Design review of a minibinder against an aminoglycoside phosphotransferase domain-containing protein

The binder covers a surface of helices and loops on an aminoglycoside phosphotransferase domain-containing protein from Calotrichaceae, where hydrophobic side chains lie among polar and charged ones. All structures and binding outcomes here are computed, and nothing has been measured.

Target sequence: MHQQEILLTGGKTNLGRIVRVGDTVRRPLNINSTFVHKFLQYLENINFDASPRFLGIDEQKREIISYIEGDVPLNLGYYSDEQLIVAAKLIRCFHDATQRCSLANSKEIICHNDLSPCNFVFIDDMPTSIIDFDMAAPGTRIFDLAYAAWLWLDIGNEEISAEDQKRRLVVFTKAYGTSEINLLIEAMTKRQTILIEEGHRRQKPCMVKWAKSALQWTKSEFSHLISTANSQSTIHHS

Starting binder, 69 residues: MSFDLDEDDGDFDFTGPPANALRSMASRVERNKPDASDLDPATLRELYFFARYMGNEPLAERLARVLRS

Modelled complex:
């Protein structure tokens, strides 16, 4: 049976080359693939519908993943309040689905660890499914959510006012169902610091520059939210 | 500067955090905020190969011209 491969991403080499074959996607294997395949099977077994399915390994030793119809953004972009709300609720559903997963190995949940808009499938301009679980690992809700917030709000983008970003952060966190804003901002700066260090180690100058810009912005514009909460004991009114 | 701009080196990892950074920076450079000529050579090289990887030939050509200058 002749099946045409449609290139989705990647260059002339096979490294990182991802193709569509009918209703499936073929992706190269990596060091985390065994964990991810077990995790995708878990999500299928509990009827979490907003993720792809693991279908096996093909003759070329590529993973076979179900194809999810829709649009995948190429850029971080600027997302409307409605898009932020839908994304945050989907992320909450995803986190809740992994809360009792034995693969979490005594951690709170399974983190996606790359909840970029570019890893969501959109239908009618709304995010409906999560893809690309290559970075999935046990962890905490707040650490995974902090990176999602950084990415969905495009923190560090000076074209978006600080006032708008503070408002949008509240929209996003309220939709997720957390009031722990100070803990989220602390987790965000921690992720930014980790990525700066990793970018230096891996010799990724754009990653370093991006993460430094985001960290500087976060510290300058979000830090007083943390300081104000901690300082309220000096001006506290019952 | 004698970069081989026509080679697609498999050592570039364009997934995860590197990809997110490059998507953000590429979008900003396309809007000239900043101008590509204001970027250091290492950043320009990384963006160039990412633009090639994504099939963004107009951006790749602009970056190549700056790298050659």
């Amino acid at each position: 049976m002749h099946q045409q491969e449609i290139l989705l991403t990647g260059g002339k080499t096979n490294l990182g080359r991802i193709v569509r074959v009918g209703d499936t996607v073929r992706r190269p294997l990596n060091i985390n693939s065994t964990f991810v395949h077990k995790f995708l099977q878990y999500l299928e077994n509990i009827n979490f519908d907003a993720s792809p399915r693991f279908l096996g390994i093909d003759e070329q030793k590529r993973e076979i993943i179900s194809y999810i119809e829709g649009d995948v953004p190429l850029n971080l972009g600027y997302y409307s309040d409605e898009q932020l709300i839908v994304a945050a609720k989907l992320i909450r559903c995803f986190h809740d689905a992994t809360q009792r997963c034995s693969l979490a190995n005594s951690k709170e949940i399974i983190c996606h660890n790359d909840l970029s808009p570019c890893n969501f499938v959109f239908i009618d301009d709304m995010p409906t499914s999560i893809i690309d679980f290559d970075m999935a690992a046990p962890g905490t809700r707040i650490f995974d959510l902090a990176y999602a917030a950084w990415l969905w709000l495009d923190i560090g983008n000076e074209e978006i006012s600080a006032e708008d970003q503070k408002r949008r952060l509240v929209v996003f966190t309220k939709a997720y169902g957390t009031s722990e804003i100070n803990l989220l901002i602390e987790a965000m700066t921690k992720r930014q610091t980790i990525l700066i260090e990793e970018g230096h180690r891996r010799q990724k100058p754009c990653m370093v520059k991006w993460a430094k810009s985001a960290l500087q912005w976060t510290k300058s514009e979000f830090s007083h939210l943390i300081s104000t909460a901690n300082s309220q004991s000096t001006i506290h009114h019952s | 500067m004698s970069f081989d701009l026509d080679e697609d080196d498999g050592d570039f990892d364009f997934t995860g955090p590197p990809a997110n950074a490059l998507r953000s920076m590429a979008s900003r450079v396309e809007r000239n905020k900043p101008d590509a000529s204001d970027l250091d050579p290492a950043t320009l090289r990384e963006l160039y190969f990412f633009a090639r990887y994504m099939g963004n030939e107009p951006l790749a050509e602009r970056l190549a011209r700056v790298l050659r200058s």

The binder's first helix lies against target L195, M207 and W210, and its second against P205 and C206. Every mutation is in the binder, and each variant is compared with the parent, the best design so far.

S to R at position 27, in the first helix, improves predicted binding and is carried forward. Serine grazes target N75, and arginine only grazes L76. The benefit may be indirect, as binder K33 gains a salt bridge with target E159 and binder T43 meets target K209, though other packing is lost.

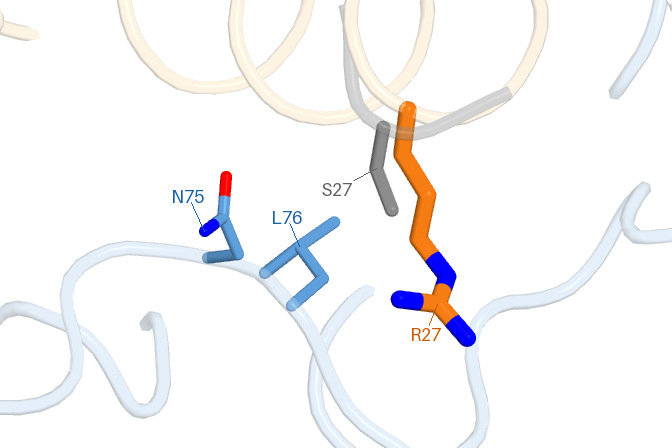
S to R at position 27 near target N75 and L76, with the old side chain gray, the new one orange and target residues blue. In every panel, a dashed line is a polar contact in that particular model; some don't hold up in repeat predictions, and the text doesn't count them.

R to W at position 23, K to Y at 33 and E to Q at 46 together rank far lower. The old side chains hydrogen-bond to the target's L74 backbone, pair with its E159 and hydrogen-bond to its C206 backbone, respectively. The model cannot place this variant reliably, and no single mutation can be blamed.

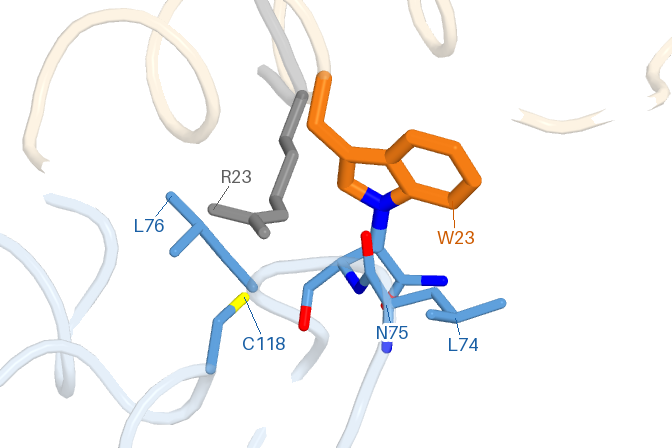
R to W at position 23, with target L74, N75, L76 and C118.

A to M at position 21 makes the binder far less likely to bind, by the model. Alanine, in the first helix, sits against target M207 and W210. With methionine no dependable complex emerges, which suggests there is too little room for a long side chain.

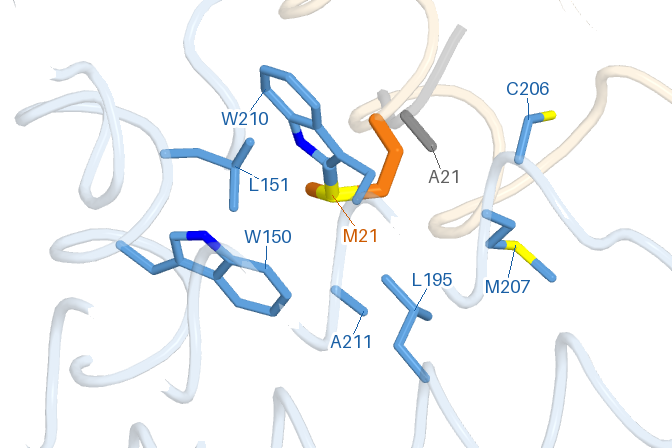
A to M at position 21, with target L195, M207 and W210.

S to D at position 2 leaves predicted binding essentially unchanged, and the parent stays. Neither residue makes lasting contact with the target from this N-terminal loop.

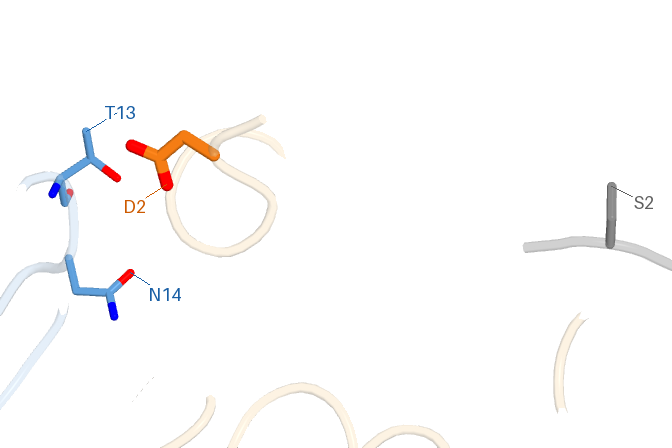
S to D at position 2 near target T13 and N14, with the old binder overlaid on the new pose.

With R to F at position 23 and M to Q at 25, computed binding goes down sharply. The binding mode becomes uncertain. Phenylalanine cannot donate arginine's hydrogen bond to target L74, and polar glutamine may poorly replace methionine against target C206 and K209.

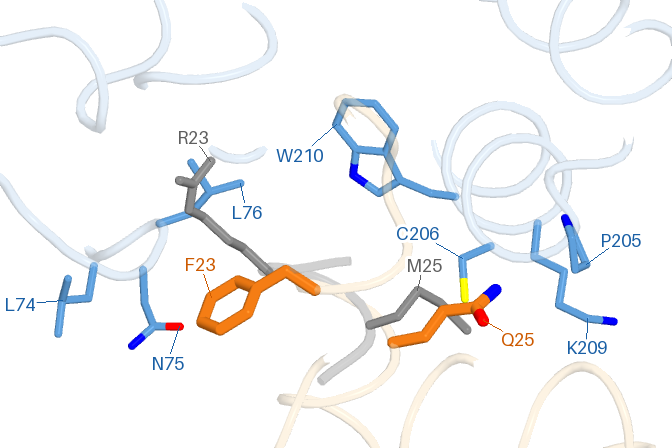
R to F at position 23 and M to Q at 25, overlaid on the parent's pose, with target L74, C206 and K209.

N to Q at position 20, M to F at 25 and K to V at 33 rank far lower, with no reliable placement. Binder N20 hydrogen-bonds to target D114, S116 and Y147, a network that a longer amide might upset. The methionine's packing and the lysine's salt bridge are also at stake, so the cause is unresolved.

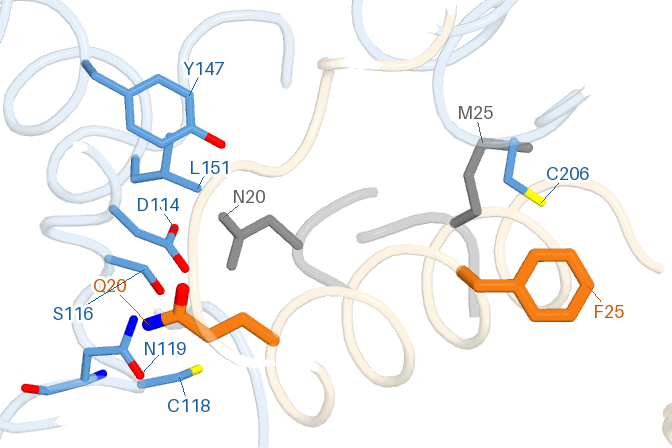
N to Q at position 20 and M to F at 25, overlaid on the parent's pose, with target D114, S116, Y147 and C206.

P to S at position 17 with D to R at 40 greatly reduces predicted binding. The model settles on no arrangement. Proline rests on target L195, while aspartate pairs with target K209, which could repel an arginine.

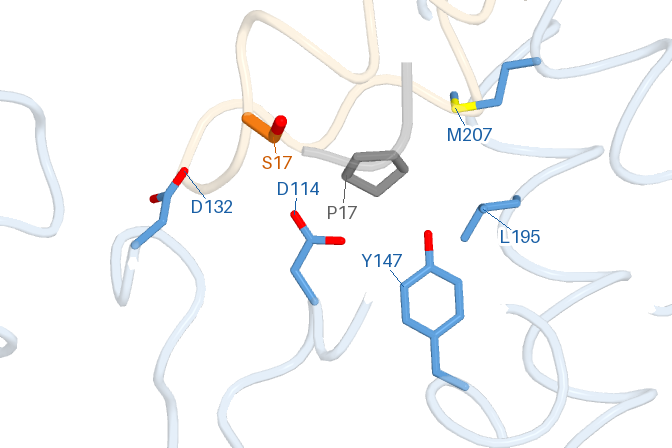
P to S at position 17, overlaid on the parent's pose, with target Y147, L195 and M207.

The variant with D to S at position 11 and P to N at 18 is predicted to bind more tightly and becomes the parent. Loop position 11 shifts from brushing target L15 to brushing K204. Asparagine keeps proline's contact with target M207 and adds K204, which may help, though neither mutation is tested alone.

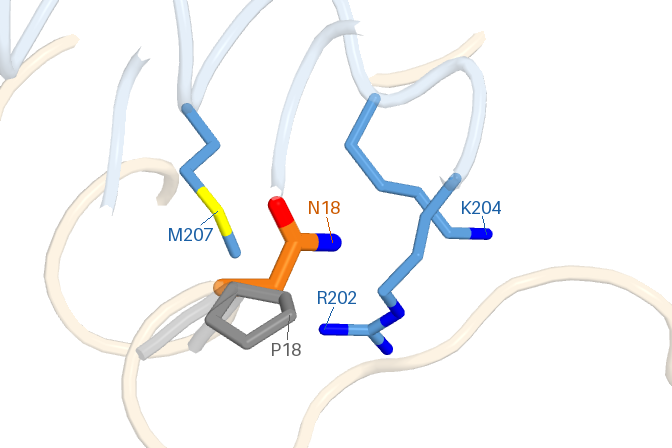
P to N at position 18, with target R202, K204 and M207.

P to G at position 17 and R to G at 31 rank lower. Position 17 now only skims target L195 and its neighbors, and position 31 loses its salt bridge with target E159. Contacts gained elsewhere apparently do not compensate, and two glycines may also loosen the first helix.

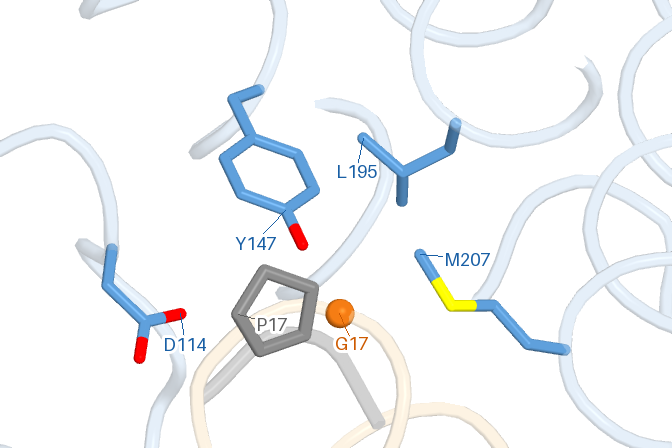
P to G at position 17, with target Y147, L195 and M207.

A to L at position 42 and T to H at 43, in the second helix, reduce predicted binding. Leucine loses alanine's faint contact with target P205, and histidine lies on target P205 and C206 instead of K209. Binder M25 and D40 also lose hold of that lysine, a plausible cost.

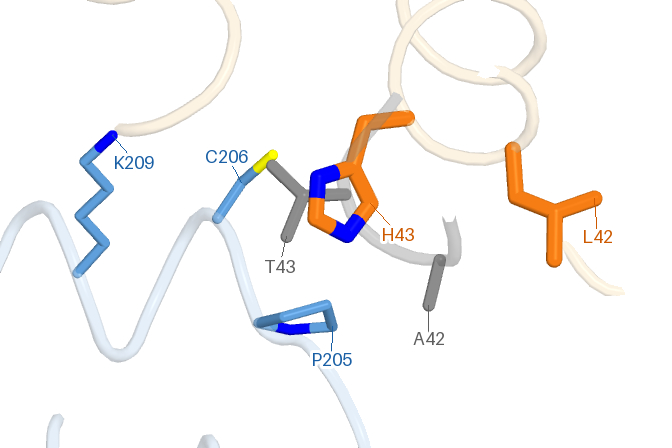
A to L at position 42 and T to H at 43, with target P205, C206 and K209.

With G to E at position 10 and E to I at 46, the binder is predicted to bind much more weakly. The new loop glutamate reaches target T13 and L15. Isoleucine, however, loses both the packing on target P205 and C206 and the hydrogen bond to the C206 backbone, which probably matters more.

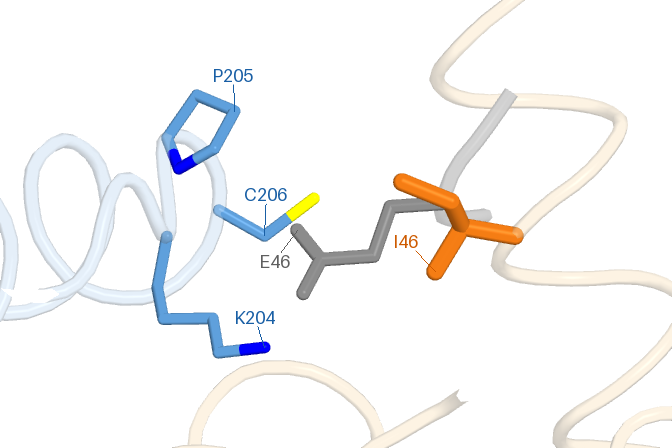
E to I at position 46, with target K204, P205 and C206.

S to A at position 24, K to L at 33 and P to I at 34 rank higher, and all three are carried forward. Alanine keeps serine's contact with target W210 and should suit both the helix and the aromatic ring. Leucine packs against target E159, which lysine only grazes in the parent, while position 34 has no steady contact either way. The credit belongs to the set.

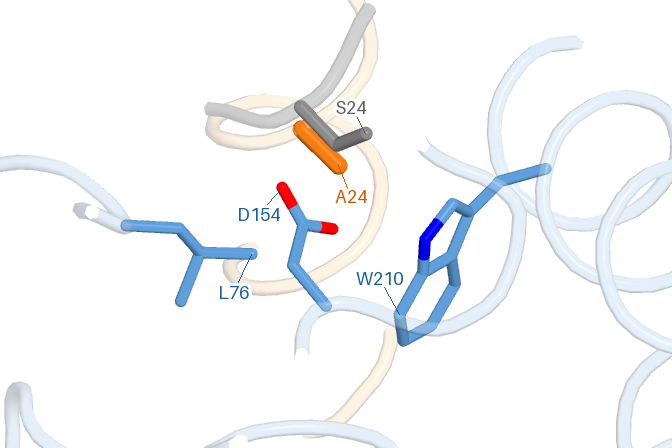
S to A at position 24, with target L76, D154 and W210.

R to A at position 28 leaves predicted binding about the same and is not kept. The salt bridge with target D154 and packing on N157 disappear, but binder R27 now pairs with D154, perhaps covering the loss.

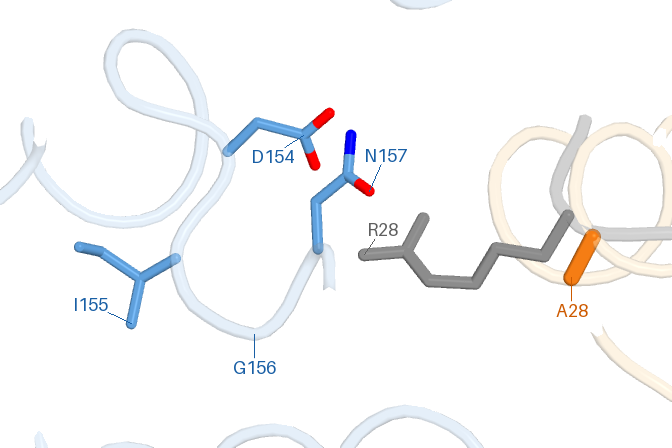
R to A at position 28, with target D154 and N157.

For D to Y at position 13 with T to Y at 43, computed binding goes down steeply. Loop position 13 loses its salt bridge with target R202. Tyrosine at 43 still meets target K209 and adds P205, but binder D40 no longer pairs with K209. Losing both charge pairs may explain the drop.

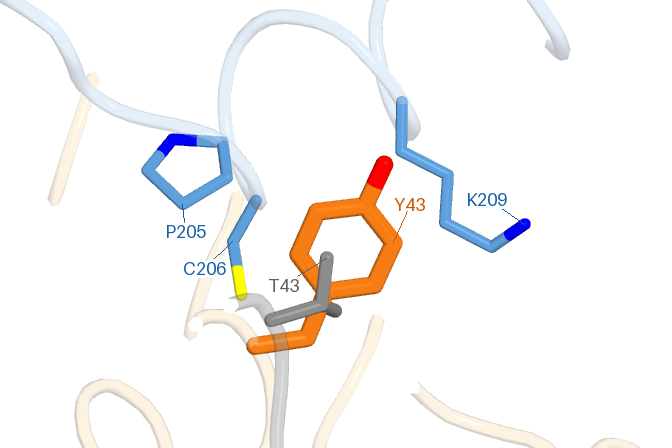
T to Y at position 43, with target P205, C206 and K209.

F to M at position 12 and P to A at 17 leave predicted binding effectively unchanged, so the parent remains. Loop position 12 gives up only a glancing contact with target K204, and alanine rests on target L195 as proline does.

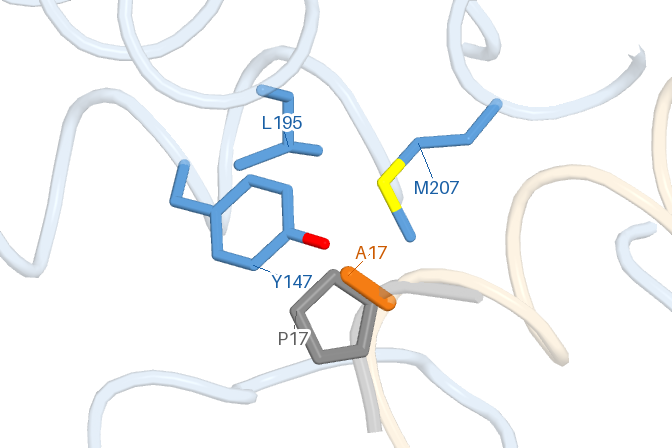
P to A at position 17, with target Y147, L195 and M207.

N to R at position 20 with E to A at 46 is far less likely to bind, by the model. No trustworthy complex results. Arginine is probably too long for asparagine's place among target D114, S116 and Y147, and alanine has no side chain group to hydrogen-bond with target C206.

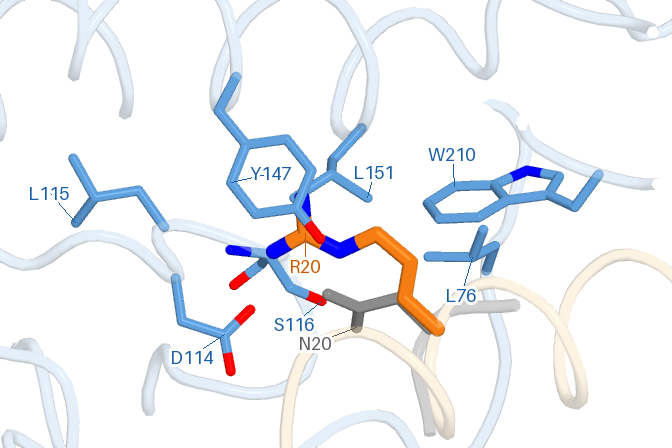
N to R at position 20, overlaid on the parent's pose, with target D114, S116 and Y147.

The best design carries S11, N18, A24, R27, L33 and I34. It ranks far higher than the start, and its modelled interface is confident.

Final sequence: MSFDLDEDDGSFDFTGPNANALRAMARRVERNLIDASDLDPATLRELYFFARYMGNEPLAERLARVLRS

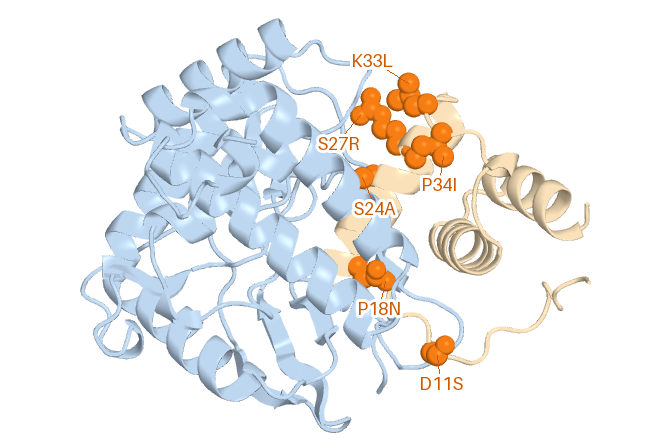
The final complex, with the target pale blue, the binder pale orange and side chains that differ from the start as orange spheres.

The predictions favor small side chains where the binder's first helix meets the hydrophobic patch: alanine at 21 and 24 against target W210, and proline or alanine at 17 against target L195. Methionine at 21 is the clearest thing to avoid.

They also favor keeping binder N20 for target D114, S116 and Y147, binder R23 and E46 for the target's L74 and C206 backbones, and binder M25 for packing on target C206. Every variant altering these ranks far lower, although each carries other mutations too.

Around this core, the predictions favor complementary charges: binder D13 with target R202, D40 with target K209, R31 with target E159, and an arginine at 27 or 28 near target D154. Binder positions 2 and 12 appear tolerant, whereas glycines in the first helix and bulky rings at 43 occur only in lower-ranking variants and are best avoided.